Minibinder variants against ribosomal protein bL9

The site on large ribosomal subunit protein bL9 from Planctomycetota posed a mixed chemical problem. Its strands presented a tryptophan, valines and exposed backbone, with acidic side chains nearby, so a binder had to accommodate greasy and charged groups on one face.

Target sequence: MKVILRESVEKLGRRGEVVAVAGGYARNYLIPQGFAAAATKENIRRVESEKKAYLAREAKRIEECQEIAAAIEKSQVSITMKVGPDGQMFGSVTARMIADALAEDGIKLETKMVRLDDPIKDLGVFPVRVHLHPEVDATAKVWVVEEKARE

Starting binder: SRREIEELFELARKFLEAFRNGNVREARRYFRKFLRLIRRTARDNERAMELFEELQRIFRRLRR

A model of the two together, with the target as the first chain:
Amino acid sequence: MKVILRESVEKLGRRGEVVAVAGGYARNYLIPQGFAAAATKENIRRVESEKKAYLAREAKRIEECQEIAAAIEKSQVSITMKVGPDGQMFGSVTARMIADALAEDGIKLETKMVRLDDPIKDLGVFPVRVHLHPEVDATAKVWVVEEKARE
Amino acid sequence: SRREIEELFELARKFLEAFRNGNVREARRYFRKFLRLIRRTARDNERAMELFEELQRIFRRLRR
Repeated sequence: MKVILRESVEKLGRRGEVVAVAGGYARNYLIPQGFAAAATKENIRRVESEKKAYLAREAKRIEECQEIAAAIEKSQVSITMKVGPDGQMFGSVTARMIADALAEDGIKLETKMVRLDDPIKDLGVFPVRVHLHPEVDATAKVWVVEEKARE
Repeated sequence: SRREIEELFELARKFLEAFRNGNVREARRYFRKFLRLIRRTARDNERAMELFEELQRIFRRLRR
């Protein structure tokens, strides 16, 4: 019996593939569970339409993430930290602090999108990866600076 | 400006001298001055930023 897969089924096929299976397997498991439909012209057209709509939505999401990535790459965020008598920085810069600084510039991100292997413990300029989408990354230039002493 | 770029290179020289002499406090002091100046004046100057990145790499090794 030929069926069209509505989702990927391990060792059988991917979503949108037409596969031949035992009739009992299709009627008693795949179709009732919603994993497949009979491979009629109507059902094939429906699954192909659903796939096309899904791909269009993903393309739009990628474009939106690319616009956010461009904004991140143009921004230069500053995080002001206190230093001790010897000029050593107190505390460290975390992914949350970077996300918050970007939010002040109008770029709202989840903290988990800011990929920081270790908290930043020194003053300087640090490239920090931001993972927006499986296909879209950006690099934020983060300035870790001390508060200027008055003169 | 050219005066500010010259000051950045002078701060870099003083940092390297302090580093060579093992004077960690002075090296840190010149690095902090360099960072403050370049942030205000030369963020978009590729040559100055390359110099800063070199100094930053050296400074991080010093703190270890």

The helical binder met the target through its second and third helices and the loop between them. It had 64 residues, so every higher residue number below belongs to the target. All structures and binding effects came from calculation, with no measurements made. Each variant was built on, and compared with, the best design so far, called the incumbent.

1. The first variant had asparagine in place of Leu35, which rested on Leu123, Gly124 and Trp143, and tyrosine in place of Met49, which also touched Trp143. The predicted effect on binding was unfavorable, and the starting design remained the incumbent. No reliable complex emerged. A polar amide probably suited the greasy patch poorly, though the bulkier tyrosine could also have interfered.

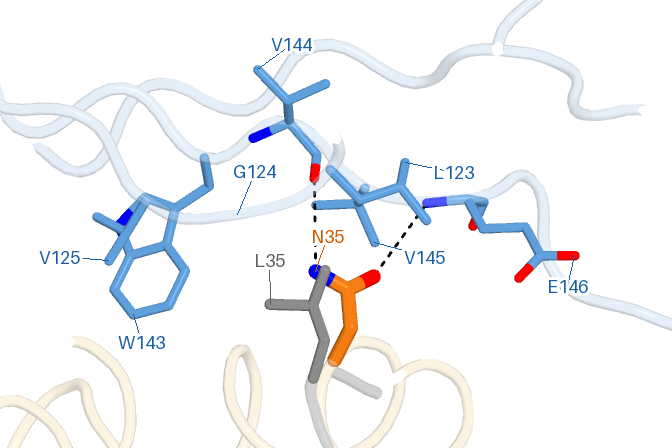
Asparagine in place of Leu35 near Leu123, Gly124 and Trp143, with the old side chain gray, the new one orange and target residues blue. These views use one predicted model apiece and draw its polar contacts as dashes; some don't hold up in repeat predictions, and the text doesn't count them.

2. Asparagine in place of Leu35 was next combined with lysine in place of Arg36 and glutamine in place of Arg63. The arginines had formed salt bridges with Glu146 and Asp122, respectively. Judged against the incumbent, the modelled hold was looser, and the variant was dropped. Its placement was uncertain. Losing the leucine was again a plausible cause, as was removing the charge opposite Asp122.

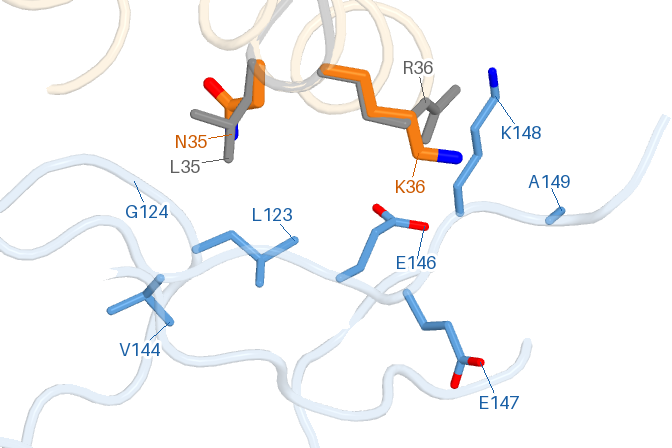
Asparagine in place of Leu35 and lysine in place of Arg36, overlaid on the earlier design's pose near Leu123, Gly124 and Glu146.

3. This variant put arginine in place of Glu7, asparagine in place of Arg43 and aspartate in place of Glu46. Only Arg43, in the loop, had a steady contact, lying against Trp143. The mutations weakened predicted binding and were discarded. No dependable pose was found. Arginine can lay its long chain and flat cationic tip against an aromatic ring, which asparagine may have been too short to imitate.

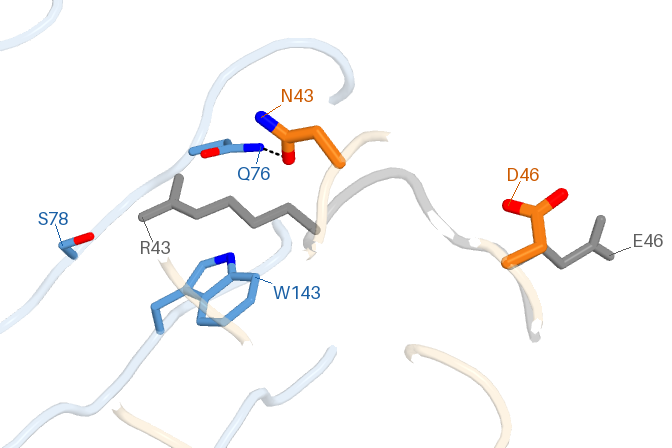
Asparagine in place of Arg43 and aspartate in place of Glu46, with Gln76, Ser78 and Trp143.

4. Alanine in place of Arg39 came with lysine in place of Asp44. Arg39 had hydrogen-bonded to Ser78 and leaned on Trp143 and Val145, while Asp44 only grazed Gln76. The computed effect on binding was favorable, and this variant became the incumbent. Ala39 still touched Trp143, and Lys44 still grazed Gln76. A methyl group may have let the helix sit more comfortably against the ring, although this pair alone could not apportion the gain.

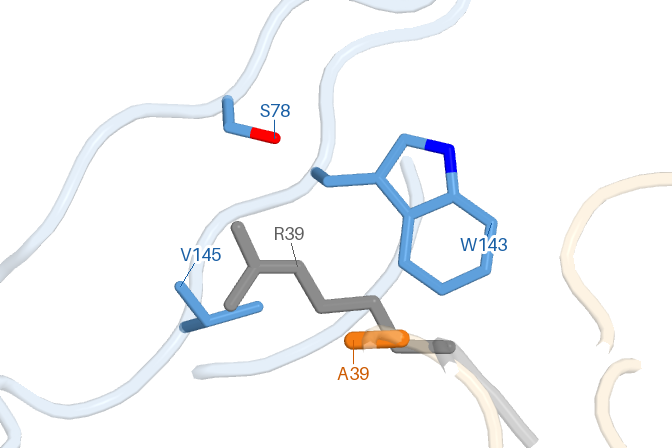
Alanine in place of Arg39, with Ser78, Trp143 and Val145.

5. The first helix received aspartate in place of Glu4 and valine in place of Phe19, neither of which had steadily touched the target. The predicted hold was firmer than the incumbent's, so both were carried forward. The new residues made no lasting contact either, and Gln56 stopped resting on Gly124. The contacts did not explain the improvement.

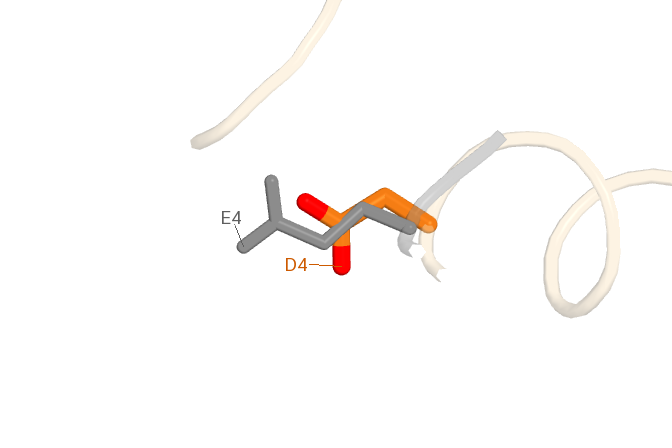
Aspartate in place of Glu4, with no target residue near enough to draw.

6. Arginine in place of Ala39, which touched Trp143, restored the original side chain. This single mutation greatly weakened predicted binding, and alanine stayed. The arginine regained its hydrogen bond to Ser78 and its contacts with Trp143 and Val145, but Arg36 no longer packed against Glu146, nor Met49 against Val125. The long side chain apparently made its own contacts at the expense of the surrounding fit.

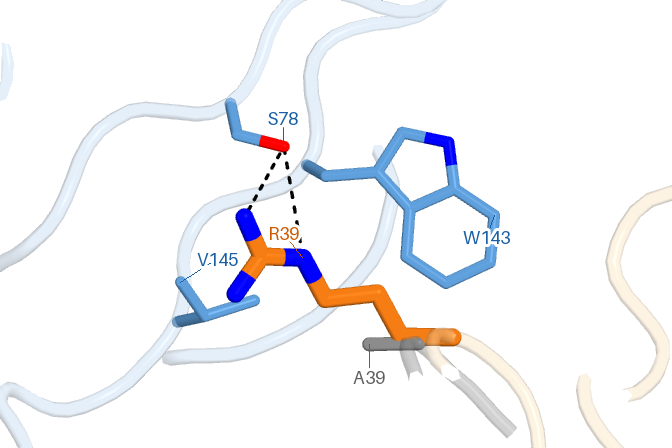
Arginine in place of Ala39, with Ser78, Trp143 and Val145.

7. Leucine in place of Ile38, another residue lying on Trp143, was evaluated alone. The predicted effect on binding was about neutral, and the incumbent kept isoleucine. Leu38 touched the same ring, suggesting that either branching pattern supplied adequate hydrocarbon surface.

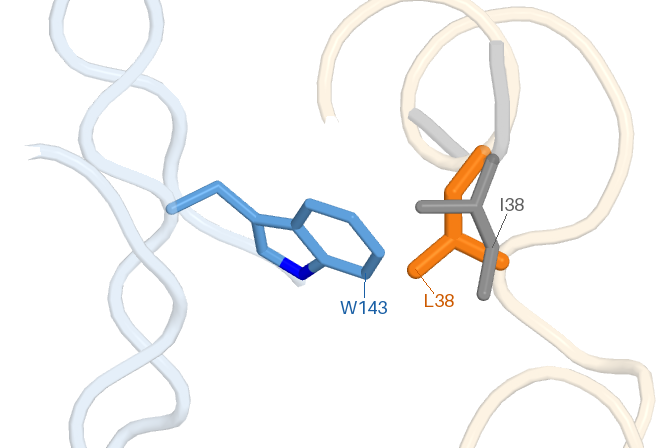
Leucine in place of Ile38 beside Trp143.

8. This variant had asparagine in place of both Arg36 and Arg43. In the incumbent, Arg36 packed and paired with Glu146, while Arg43 lay against Gln76 and Trp143 and hydrogen-bonded to Ser78. The modelled hold was much looser, and neither mutation was kept. Asn36 made a hydrogen bond to Glu146, Asn43 retained only Trp143, and Met49 lost Val125. The shorter loop residue seemed unable to span the same surface, though either mutation could have contributed.

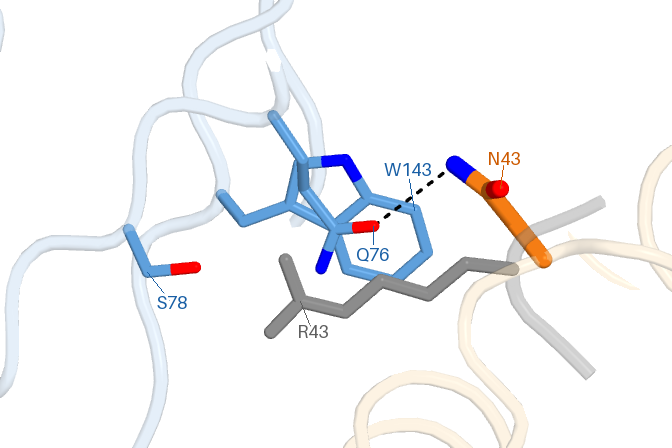
Asparagine in place of Arg43, with Gln76, Ser78 and Trp143.

9. Asparagine in place of Arg36, the partner of Glu146, was joined by isoleucine in place of Arg43, which spanned Gln76, Ser78 and Trp143. Proline also went in place of Arg60, which brushed Phe126. Together they sharply weakened predicted binding and were discarded. The binder could not be placed reliably. Isoleucine's side chain cannot hydrogen-bond to Ser78, and proline may have distorted the third helix.

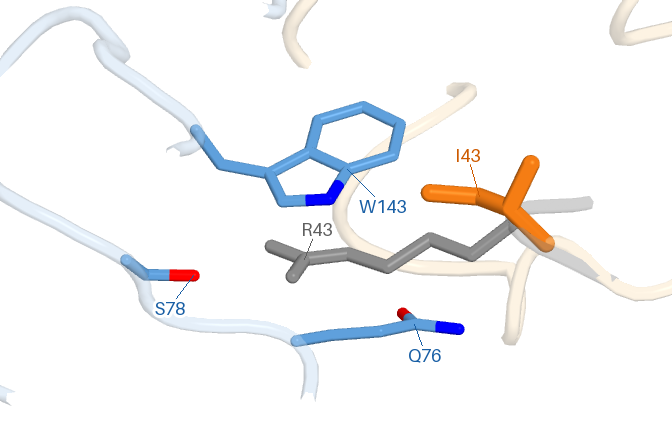
Isoleucine in place of Arg43, with Gln76, Ser78 and Trp143.

10. Lysine in place of Arg32 was paired with leucine in place of Arg63. Arg32 had rested on Gly87 and formed a salt bridge with Glu146, and Arg63 had paired with Asp122. The computed effect on binding was strongly unfavorable, so the incumbent stood. No trustworthy pose resulted. Leucine removed a charge, while lysine kept one but lacked arginine's broad hydrogen-bonding tip, and either loss might have mattered.

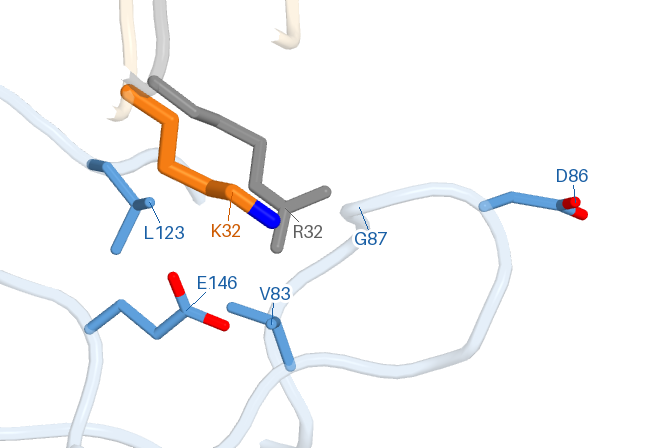
Lysine in place of Arg32, with Asp86, Gly87 and Glu146.

11. Asparagine in place of Arg43, with its contacts to Gln76, Ser78 and Trp143, accompanied leucine in place of Phe52, which covered Gly124 and Val125. The predicted hold was looser than the incumbent's, and the variant was set aside. Asn43 had no steady contact, and Leu52 touched Trp143 instead of its predecessor's partners. Arg32 traded Gly87 for Leu123, Arg36 reached Val145, the Ala39 backbone hydrogen-bonded to Gln76, and Met49 lost Val125. The binder appeared to have shifted into a less suitable position.

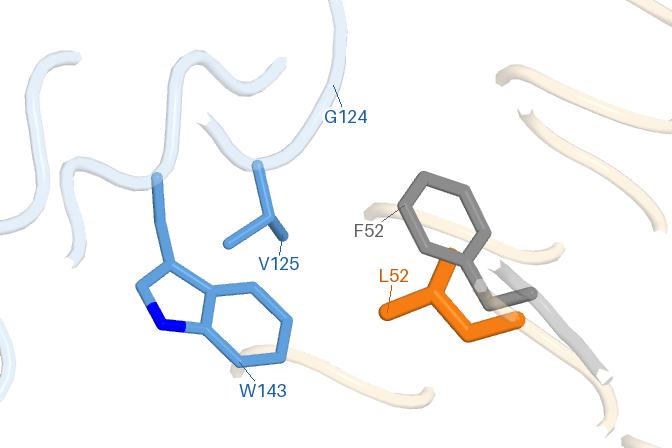
Leucine in place of Phe52, with Gly124, Val125 and Trp143.

12. This variant had isoleucine in place of Leu35, by now touching Leu123, Gly124, Trp143 and Val145, and glutamine in place of Arg43, which reached Gln76, Ser78 and Trp143. The pair greatly weakened predicted binding and was dropped. The complex was poorly defined. Isoleucine preserved hydrophobicity, so its branching next to the backbone may have fitted badly, or glutamine's lack of charge and reach may have been enough.

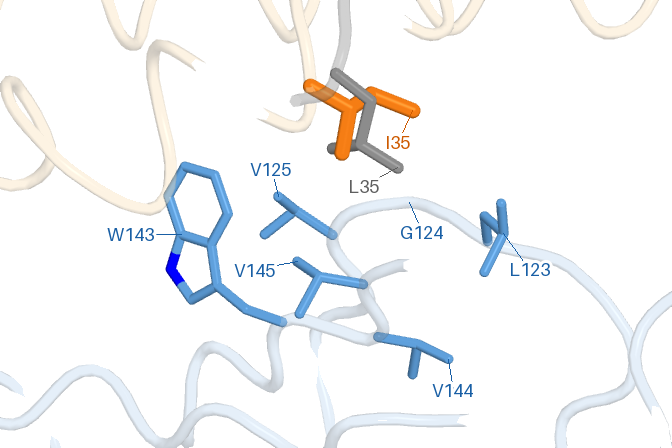
Isoleucine in place of Leu35, with Leu123, Gly124, Trp143 and Val145.

13. Arginine in place of Lys14, tyrosine in place of Phe31 and leucine in place of Ile38 came together. Lys14 had no steady contact, Phe31 skimmed Leu123, and Ile38 lay on Trp143. The predicted effect on binding was favorable, and all three entered the incumbent. Tyr31 hydrogen-bonded to the Leu123 backbone, Leu38 kept the ring contact, and Arg14 made no regular contact. The added hydroxyl offered a plausible explanation, since Leu38 alone had been neutral, but the tyrosine was never tested separately.

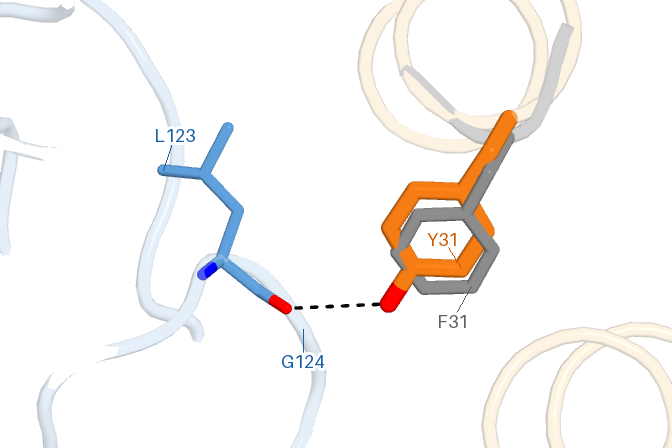
Tyrosine in place of Phe31, with Leu123 and Gly124.

14. The binder's tail received glutamate in place of Arg60, which lightly touched Phe126, and glutamine in place of Arg64, which had no stable partner. The modelled hold was far looser, and both arginines stayed. The contacts were essentially unchanged and did not account for the loss. A less positive tail might have been less attracted to the acidic site.

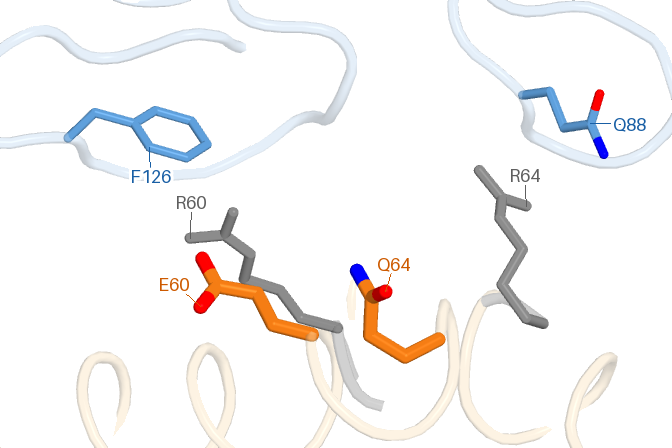
Glutamate in place of Arg60 and glutamine in place of Arg64, with Gln88 and Phe126.

15. Lysine in place of Arg32, which contacted Gly87 and Glu146, was combined with isoleucine in place of Arg43, which contacted Gln76, Ser78 and Trp143. These mutations severely weakened predicted binding and were not retained. No clear binding arrangement emerged. Both removed guanidinium groups that made polar contacts, a likely cost that could not be divided between them.

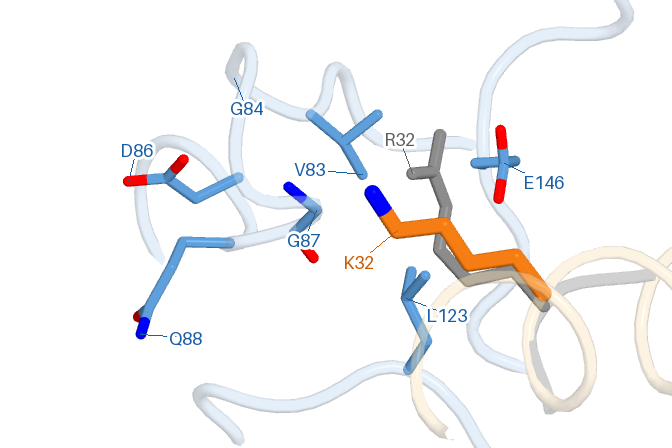
Lysine in place of Arg32, overlaid on the earlier design's pose near Asp86, Gly87 and Glu146.

16. Phenylalanine in place of Leu35, which sat among Leu123, Gly124, Trp143 and Val145, came with lysine in place of Gln56, which hydrogen-bonded to the Val125 backbone. The computed effect on binding was strongly unfavorable, leaving the incumbent unchanged. The pose was unreliable. The ring may have overfilled a space shaped for leucine, and lysine may have been a poor substitute for the amide.

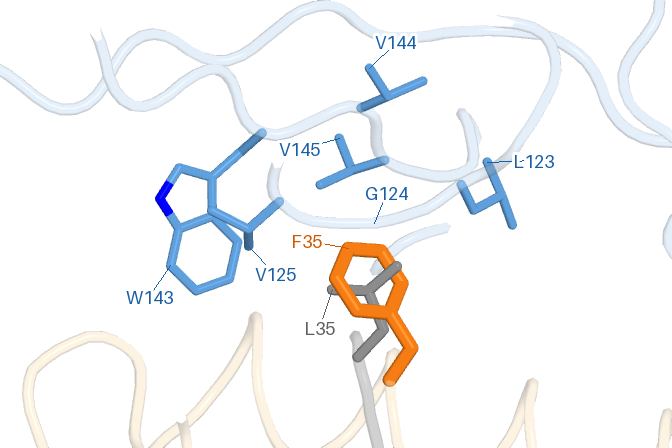
Phenylalanine in place of Leu35, with Leu123, Gly124, Trp143 and Val145.

17. This variant put alanine in place of Arg28, glutamine in place of Arg36 and lysine in place of Leu38. Arg28 had touched Gly87 and hydrogen-bonded to the Asp86 backbone, Arg36 had paired with Glu146, and Leu38 had lain on Trp143. The predicted hold was much looser than the incumbent's, and the set was dropped. No convincing complex was obtained. Lost loop contacts and a charge on the greasy face were both possible causes.

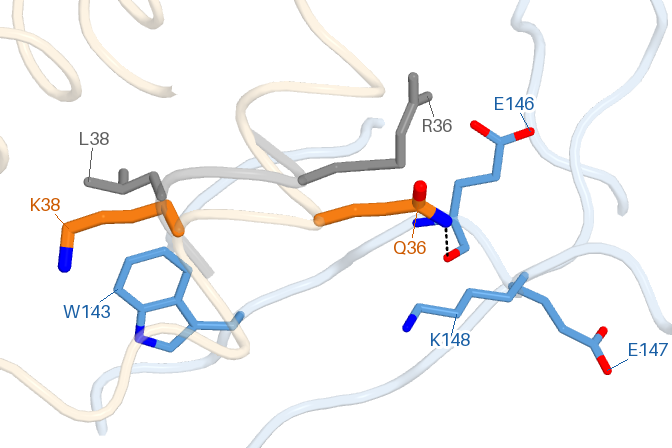
Glutamine in place of Arg36 and lysine in place of Leu38, with Trp143, Glu146 and Lys148.

18. Threonine in place of Arg36, which packed against Glu146 and formed a salt bridge with it, was the sole mutation. It strengthened predicted binding and was kept. Thr36 only brushed Glu146, so the contacts gave no direct explanation. Arg32 also paired with that glutamate, perhaps making the second bridge redundant. Earlier losses involving position 36 had all included other mutations and may have arisen from those.

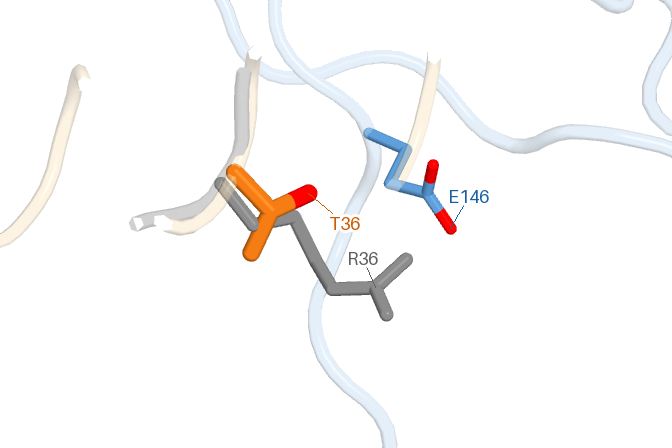
Threonine in place of Arg36, with Glu146.

Variant 18 was the best design overall, with a confidently modelled interface and far better predicted binding than the start. It carried Asp4, Arg14, Val19, Tyr31, Thr36, Leu38, Ala39 and Lys44.

Final binder: SRRDIEELFELARRFLEAVRNGNVREARRYYRKFLTLLARTARKNERAMELFEELQRIFRRLRR

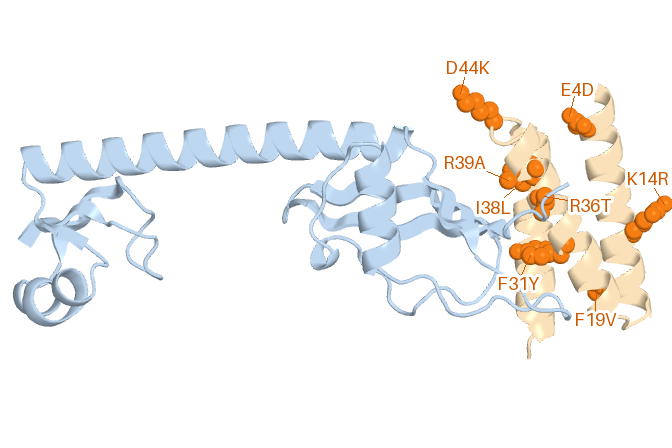
The final complex, with the target pale blue, the binder pale orange and side chains that differ from the start as orange spheres.

The predictions favored a closely fitted hydrophobic center around the target's Trp143 and the stretch from Leu123 to Val125. The binder supplied it with leucine at 35, leucine or isoleucine at 38, a small alanine at 39, methionine at 49 and phenylalanine at 52. Tyr31 and Gln56 added hydrogen bonds to exposed target backbone. Around this center, the favored designs had Arg43 across Gln76, Ser78 and Trp143, Arg32 opposite Glu146, Arg63 opposite Asp122 and Arg28 against Gly87. Position 36 did better with threonine than with a second arginine for Glu146. The binder's Arg40 remained near the like-charged Lys148, with untested consequences.

The clearest thing to avoid was arginine at 39, despite its extra contacts. The predictions also disfavored making the tail less positive, and every variant that replaced Leu35, Arg32, Arg43 or Arg63, although those residues were only ever changed alongside others.